Q: The target is the DUF6036 domain-containing protein from Ferrimicrobium. Every structure here, and every stated effect on binding, comes from a structure prediction model, not from a laboratory test.
Target sequence: MPNEPLTRTDLIVVLHELADALDAAGIEAQLYIVGGAAMVLGYSARDVTRDVDAQYYPKNAINNVAAAIARRHHLPNDWLNDNAAMFISPVKDDEKRRLFLSKGSVTIQTASAEALLAMKIRASRPRMDNFDIAFLCEHLEITSIVQAVDLYETYYPEDRLPKYALTILRAILKLDK
Starting binder, a 63-residue minibinder: DFDGIDFEELAEMSDEAAEAVAREVYYAWRREESGGRVDEEEAERAFQVALRAFRRVIEQLRQ

Modelled complex:
């Protein structure tokens, strides 16, 4: 299995090829990219990502094109996947998501900084998310735990804040009082 | 600590020394996460953003 991570240049190439192929086939398609790929593409806060995690439609047509791209570029078959994207409704980020590429009837968007922060807080993995959380909080001008929790609850109104997320937030933010 | 950053320890240093320590920790993390494939211009911009958050914590601890 190829283990070479995707740089920003790699992502741009494969996402343009994806959009070109779908447009040439006359397929109306939408992709909403989250995770590490969105961090690389939107904020340069990561240099590489292992994969492109996204919510996308129509799933079968996009998977077929992604498989062809995987063969051409020697990527894993799941370089494009929806493994983690199911945890956030795209509708909640509808007003803030960022356009990456529009080609004919194909639209590829990336998650907003707000949505990415909420997702990182939910994941709150030691040694993986701490610097991303600090970066996103500062980028969004979030300086208090109340602000961060309010943002999290916008995207996850029915999920409790993870215990370790509070530890991370307390390290870099102050209590609002 | 915060992935190798001890803010209480940094608060006992000069701003210059604290920044140097934070930079070393941040770039070590960035190199690890990228397998050594760091774009230094972009990494520095992202570090400067995170550094503002770190300095806010340090200032709070010094009060």
């Amino acid at each position: 299995m190829p283990n070479e991570p995707l740089t920003r240049t790699d992502l741009i190439v494969v996402l343009h090829e994806l959009a070109d192929a779908l447009d040439a086939a006359g397929i109306e398609a939408q992709l909403y990219i989250v995770g590490g790929a969105a961090m690389v593409l939107g904020y340069s806060a990561r240099d590489v990502t292992r994969d492109v995690d996204a919510q996308y439609y129509p799933k079968n047509a996009i998977n077929n094109v992604a498989a062809a791209i995987a063969r051409r570029h020697h990527l894993p078959n799941d370089w494009l996947n929806d493994n983690a994207a199911m945890f956030i409704s795209p509708v909640k980020d509808d007003e803030k998501r960022r356009l990456f590429l529009s080609k004919g009837s194909v639209t590829i968007q990336t998650a907003s900084a707000e949505a990415l922060l909420a997702m990182k807080i939910r994941a709150s993995r030691p040694r993986m998310d701490n610097f991303d959380i600090a970066f996103l909080c500062e980028h969004l001008e979030i300086t208090s735990i109340v602000q961060a929790v309010d943002l999290y609850e916008t995207y996850y109104p029915e999920d409790r804040l993870p215990k370790y997320a509070l530890t991370i937030l307390r390290a870099i933010l102050k209590l609002d009082k | 600590d915060f992935d190798g950053i001890d803010f209480e320890e940094l608060a006992e240093m000069s701003d210059e020394a604290a920044e140097a320590v934070a930079r070393e920790v941040y770039y070590a993390w960035r190199r690890e996460e990228s397998g050594g494939r760091v774009d230094e211009e972009e990494a520095e911009r992202a570090f400067q953003v995170a550094l503002r958050a770190f300095r806010r914590v340090i200032e709070q601890l010094r009060q």
The first variant is Asp3Gly, in the binder's N-terminal loop. Asp3's side chain hydrogen-bonds to the backbone of target Arg127 and to Asn130, and it also touches Phe131. Can you tell me whether binding gets worse or better?

A: Better, most likely, and the predicted gain is large. Asp3Gly becomes the incumbent. Gly3 keeps only a faint contact with Arg127, Asn130 and Phe131. Elsewhere on the binder, Val25 now reaches Phe131, Trp29 reaches Asp132 and Glu33 reaches Arg46. The likely reason is that a very small residue here lets its neighbours settle closer, though the contacts alone don't prove it.

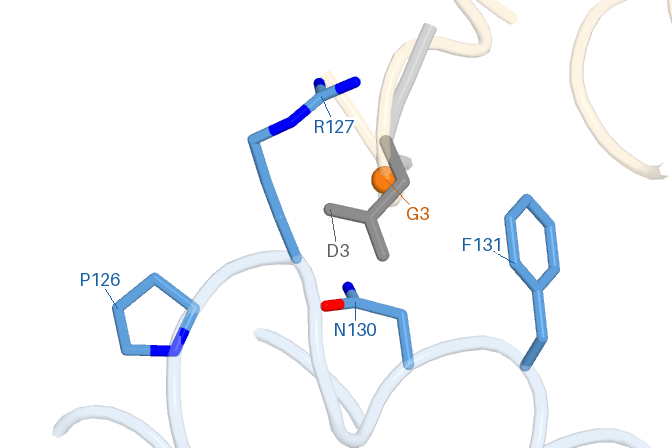
Close-up of Asp3Gly near target residues Arg127, Asn130 and Phe131, with the old side chain in gray, the new one in orange and the target's residues in blue. These views use one predicted model apiece and draw its polar contacts as dashes; a bond that most other predictions lack is treated as absent in the text.

Q: Next, a double variant: Tyr26Trp on helix 2 and Phe54Val on helix 3. Both old residues pack against target Phe131. Does the pair hurt the binder's binding?

A: Yes, it is predicted to hurt binding badly, so the incumbent stays. Trp26 and Val54 both still touch Phe131, but the whole pose shifts. Binder Phe2 loses Asn130, Phe131 and Ala134, while Arg30 and Ser34 pick up Val48 and Glu33's backbone hydrogen-bonds to Arg50. The loss of Phe2's contacts may explain the drop. Which substitution causes the shift can't be told from this pair.

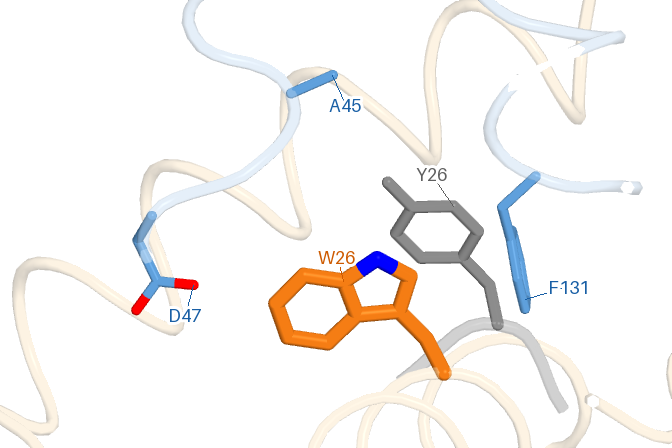
Close-up of Tyr26Trp, with target residues Ala45, Asp47 and Phe131.

Q: Now Arg30Gly on helix 2 together with Phe54Thr on helix 3. Arg30 forms a salt bridge with target Asp47, hydrogen-bonds through its side chain to the backbone of Ser44 and Ala45, and packs along Ala45, Arg46 and Asp47. Phe54 sits on Phe131. What is the expected outcome relative to the incumbent?

A: Likely impaired, and severely; the incumbent is unchanged. The model no longer places this variant on the target with any confidence, so there are no new contacts to trust. Glycine has no side chain to carry a charge to Asp47, and threonine is smaller and more polar than phenylalanine. Either loss could matter, and the pair doesn't separate them.

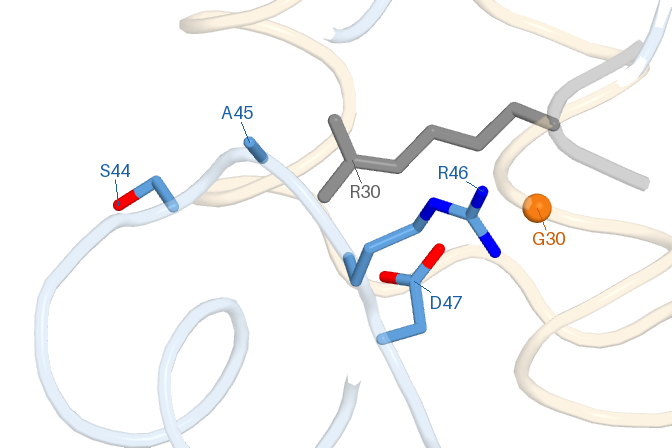
Close-up of Arg30Gly, laid onto the earlier design's pose, with target residues Ser44, Ala45, Arg46 and Asp47.

Q: Trp29Gln is a single substitution on helix 2. Trp29 packs against target Arg46, Phe131 and Asp132, and its side chain hydrogen-bonds to the backbone of Arg127. Does the variant bind the target less or more avidly than the incumbent?

A: Far less avidly, on the predictions, and the incumbent holds. No dependable placement remains, so Gln29's own contacts are unknown. Glutamine can still hydrogen-bond, but it lacks the broad aromatic surface that tryptophan lays against Phe131, which is the probable reason.

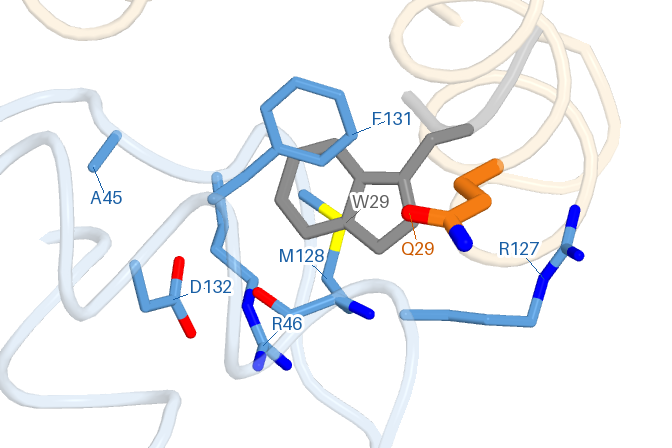
Close-up of Trp29Gln, with target residues Arg46, Arg127, Phe131 and Asp132.

Q: I'm deciding whether to order Ala46Ile. Ala46 is on helix 3, where its small side chain packs against target Phe135. Does the variant bind better or worse than the incumbent?

A: Worse; predicted binding drops sharply, and the incumbent stays. The modelled complex is too uncertain to read contacts from. Isoleucine is greasy enough for Phe135, so polarity isn't the problem. Its extra bulk may not fit in this particular sequence, but that is only an inference.

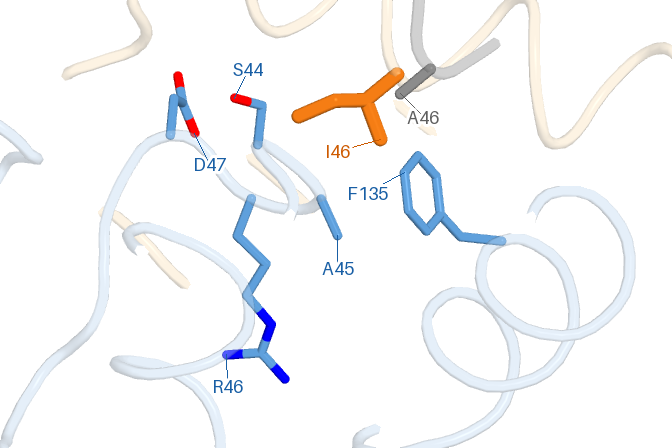
Close-up of Ala46Ile, with target residues Ser44, Ala45 and Phe135.

Q: Tyr26Phe on helix 2 comes with Arg37Tyr in the loop between helices 2 and 3. Tyr26 packs on target Phe131. Arg37 forms a salt bridge with Glu4, hydrogen-bonds through its side chain to the backbone of Pro5, and touches Val48. Does binding get worse or better?

A: Worse, most likely, and by a wide margin; the incumbent remains. The variant has no trustworthy pose. Tyr37 carries no positive charge, so it can't replace the salt bridge to Glu4, which is a plausible cause. Tyr26Phe, which removes only a hydroxyl, can't be cleared or blamed on this evidence.

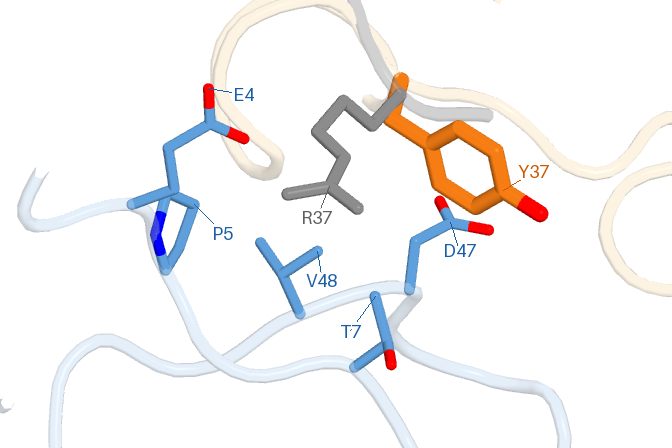
Close-up of Arg37Tyr, laid onto the earlier design's pose, with target residues Glu4, Pro5 and Val48.

Q: Two substitutions on helix 3: Glu42Asp and Val49Ile. Glu42 forms a salt bridge with target Arg8 and packs on Ser44, but its negative charge also lies close to Asp47. Val49 packs on Phe135 and Glu138. Does this pair hurt binding?

A: No, it is predicted to help, and plainly so. Both substitutions are carried into the new incumbent. Asp42 keeps Arg8 and Ser44, and Ile49 keeps Phe135 and Glu138. The shorter aspartate may ease the repulsion from Asp47, while isoleucine offers a little more greasy surface. The gain belongs to the pair, since neither is tested alone.

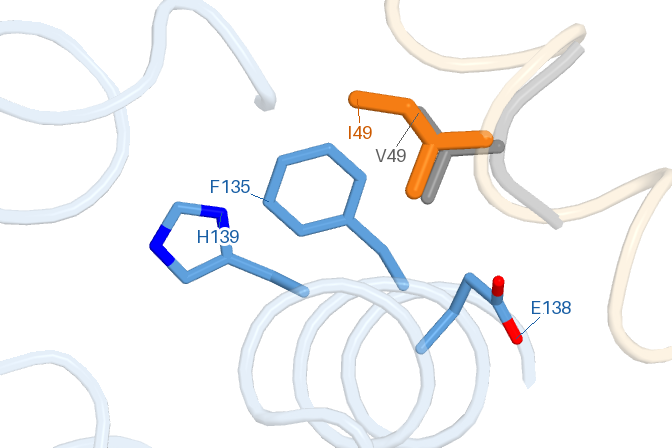
Close-up of Val49Ile, with target residues Phe135, Glu138 and His139.

Q: Ala46Ile again, this time on the incumbent with Asp42 and Ile49. Ala46 still packs on target Phe135. What is the expected outcome relative to the incumbent?

A: Likely impaired, again heavily, so Ala46 stays. As before, the model can't settle on a pose. The two new neighbours on helix 3 evidently don't make room for the larger side chain, if room is indeed what it lacks.

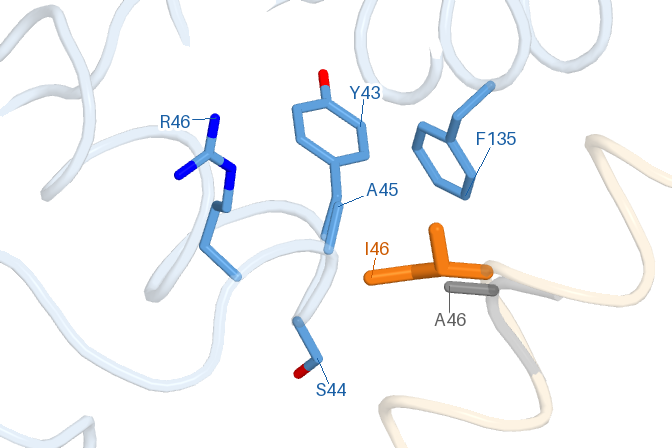
Close-up of Ala46Ile, laid onto the earlier design's pose, with target residues Ser44, Ala45 and Phe135.

Q: Asp42Ser, alone, on helix 3. Asp42 holds the salt bridge to target Arg8 and packs on Ser44. Does the variant bind less or more avidly than the incumbent?

A: Less avidly, by prediction; the drop is clear but not among the largest, and Asp42 is kept. Ser42 only grazes Ser44, and the link to Arg8 is gone. Serine is neutral, so losing the charge pairing is the likely reason.

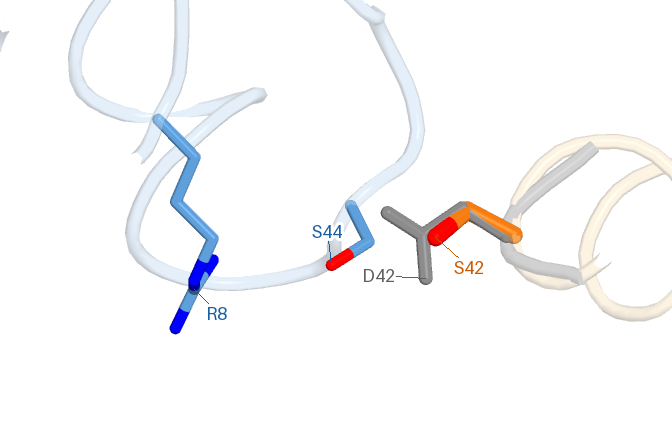
Close-up of Asp42Ser, with target residues Arg8 and Ser44.

Q: I'm weighing an order for Ala46Ile combined with Arg52Lys, both on helix 3. Ala46 packs on target Phe135, and Arg52 packs on Glu138 and forms a salt bridge with it. Better or worse than the incumbent?

A: Worse; predicted binding falls steeply, and the incumbent stands. No pose is reliable enough to describe. Ala46Ile alone already gives this result on the same incumbent, so the pair says little about Arg52Lys, which at least preserves the positive charge.

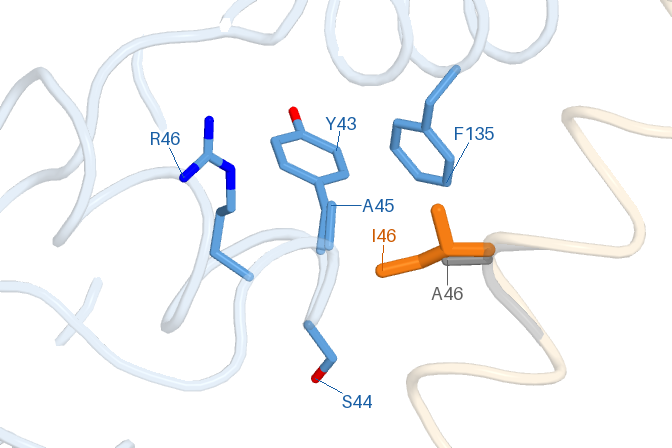
Close-up of Ala46Ile, laid onto the earlier design's pose, with target residues Ser44, Ala45 and Phe135.

Q: Near the end of helix 3, Arg56Asn is paired with Gln60Trp. Arg56 forms a salt bridge with target Glu138 and packs on Thr143; Gln60 packs on Lys174. Does binding get worse or better?

A: Worse, most likely, and strongly; neither substitution is kept. The predicted placement is lost. Asparagine can't supply the charge that pairs with Glu138, which may contribute, but the bulky Trp60 arrives at the same time and the two effects can't be divided.

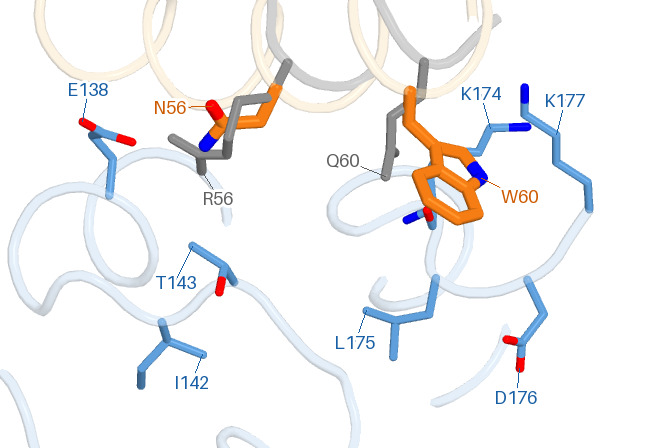
Close-up of Arg56Asn and Gln60Trp, with target residues Glu138, Thr143 and Lys174.

Q: Back to the N-terminal loop with Gly3Trp. Gly3 makes only light contact with target Arg127, Asn130 and Phe131. Does a tryptophan here hurt binding?

A: Yes, it is predicted to hurt binding badly, and Gly3 stays. Trp3 does gain contacts of its own, with Phe131 and Ala134. In exchange, Phe2 and Ile5 lose Phe131, and Phe7 loses Ile172. The large ring system probably displaces its neighbours, which fits the earlier gain from a tiny residue at this position.

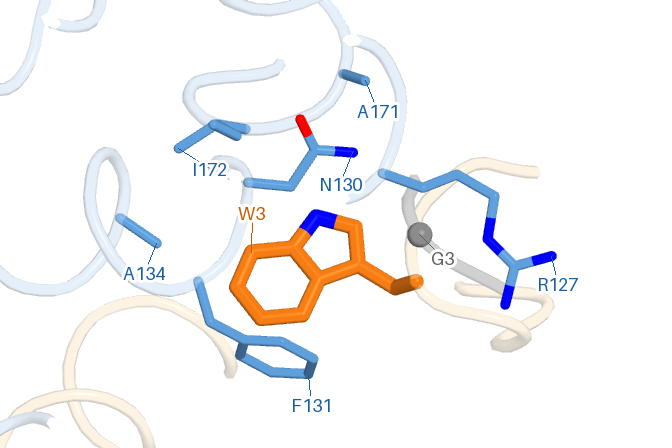
Close-up of Gly3Trp, with target residues Phe131, Ala134 and Ile172.

Q: Arg30Phe on helix 2 with Asp42Gly on helix 3. Arg30 has its salt bridge to target Asp47, its side-chain hydrogen bonds to the backbone of Ser44 and Ala45, and its packing on Ala45, Arg46 and Asp47. Asp42 pairs with Arg8 and touches Ser44. What is the expected outcome?

A: Likely much impaired relative to the incumbent, which is unchanged. The model offers no firm pose. Both substitutions remove a charge that has an opposite partner on the target, so either or both may be at fault.

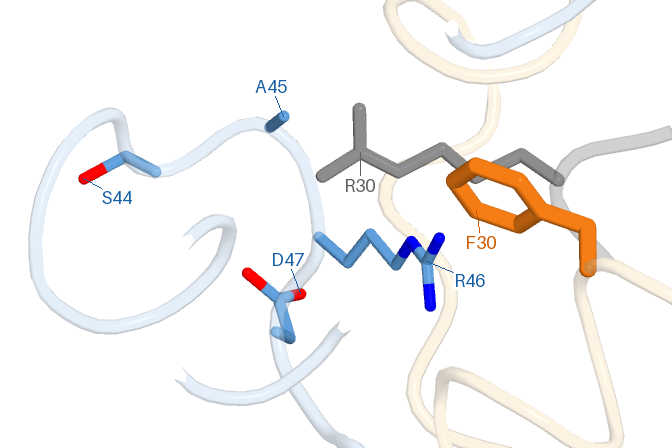
Close-up of Arg30Phe, with target residues Ser44, Ala45, Arg46 and Asp47.

Q: Ala46Ile once more, now with Ala50Val one turn further along helix 3. Ala46 packs on target Phe135; Ala50 has no steady contact with the target. Does the variant bind less or more avidly than the incumbent?

A: More avidly, by prediction, and plainly so; both substitutions enter the new incumbent. Ile46 packs on Ala45 and Phe135, Val50 joins it on Phe135, and Phe7 gains Ala171. Phe2 loses Phe131, and Arg30 loses its bond to the backbone of Ala45 and its packing on Arg46. More greasy surface around Phe135 is the likely benefit. Ile46 does badly without Val50, so the setting matters, but Val50 is never tried alone.

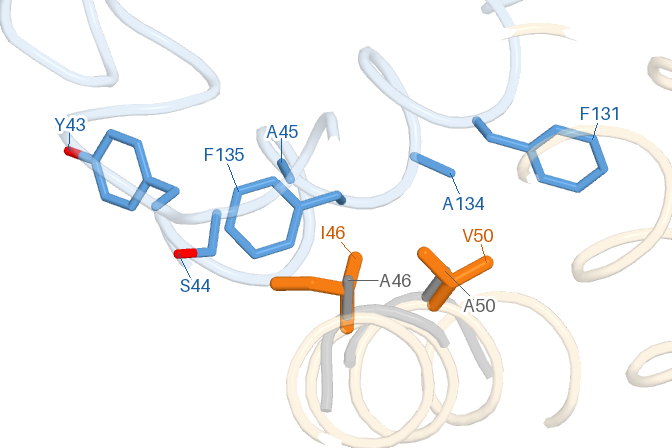
Close-up of Ala46Ile and Ala50Val, with target residues Ala45 and Phe135.

Q: I'm considering an order for Phe7His on helix 1 with Trp29Arg on helix 2. Phe7 packs on target Ala171 and Ile172. Trp29 packs on Arg46 and Phe131 and hydrogen-bonds through its side chain to the backbone of Arg127. Better or worse than the incumbent?

A: Worse; predicted binding drops heavily, and the incumbent stays. No confident contacts survive. Arginine gives up the aromatic surface and brings a positive charge towards Arg46, a likely handicap. Trp29Gln fares just as poorly alone, but the share due to Phe7His is unknown.

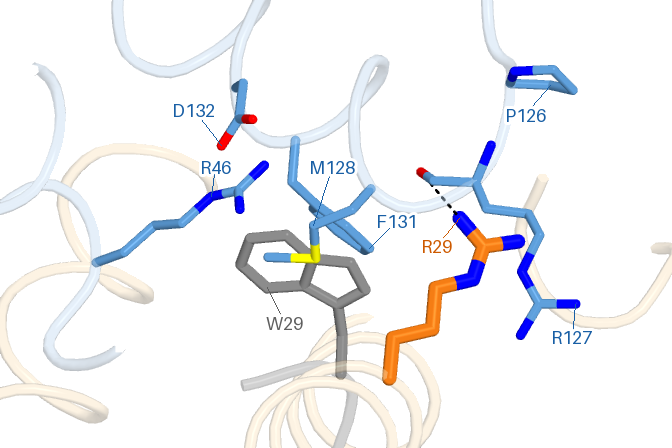
Close-up of Trp29Arg, with target residues Arg46, Arg127 and Phe131.

Q: Glu33Thr, on helix 2. Glu33 packs on target Arg46 and forms a salt bridge with it. Does binding get worse or better?

A: Most likely neither; the predictions put it level with the incumbent, which is retained with Glu33. Thr33 loses the salt bridge and only skims Arg46, Val48 and Met128. Meanwhile Trp29 regains Asp132, and Arg30 regains Arg46 and its bond to the backbone of Ala45. Those gains may offset the loss.

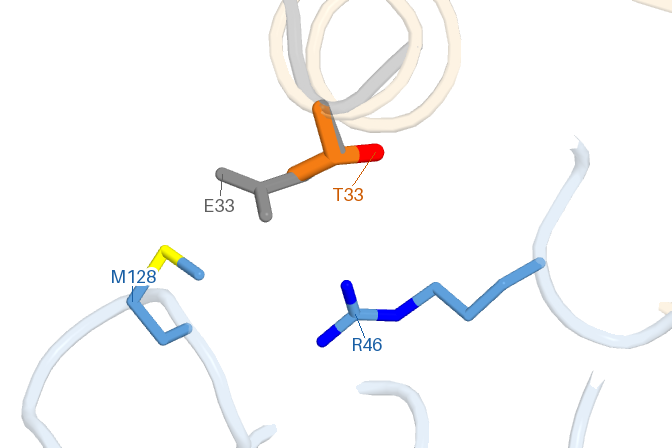
Close-up of Glu33Thr, with target residues Arg46 and Met128.

Q: Which design is the best overall, then?

A: The incumbent carrying Asp3Gly, Glu42Asp, Val49Ile, Ala46Ile and Ala50Val. It is predicted to bind far better than the starting design, with a confident modelled interface.
Final binder: DFGGIDFEELAEMSDEAAEAVAREVYYAWRREESGGRVDEEDAERIFQIVLRAFRRVIEQLRQ

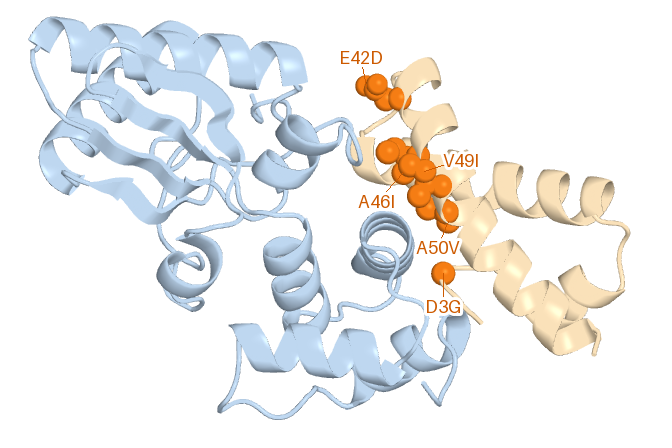
The whole final complex, with the target in pale blue, the binder in pale orange and the side chains that differ from the start as orange spheres.

Q: What does this target want from a binder?

A: The predictions favor a greasy core with charged residues around it. At the centre is target Phe131, covered by Ile5, Tyr26, Trp29 and Phe54. Position 29 has the clearest demand: a large aromatic, since glutamine alone is costly. Positions 26 and 54 also seem to prefer their aromatics, but they are only changed alongside other residues. Phe2, Phe7 and Val57 extend the greasy surface to Ile172.

Around Phe135, helix 3 favors branched, greasy side chains at 46, 49 and 50. Ile46 should come with Val50, because every variant with Ile46 but without Val50 fails.

At the rim, charges should oppose the target's: Arg30 for Asp47, Arg37 for Glu4, and Arg52 and Arg56 for Glu138. Replacing Arg30, Arg37 or Arg56 with an uncharged residue always accompanies a large predicted loss, though never as a lone change. Position 42 favors a short acid over serine, although the final pose shows it touching only Ser44, so the role of Arg8 is less sure. Position 33 tolerates threonine.

What to avoid is bulk at position 3, where glycine is favored over both aspartate and tryptophan, and polar or charged replacements for Trp29. A new contact is also no guarantee: Trp3 gains two and still loses overall, because its neighbours let go.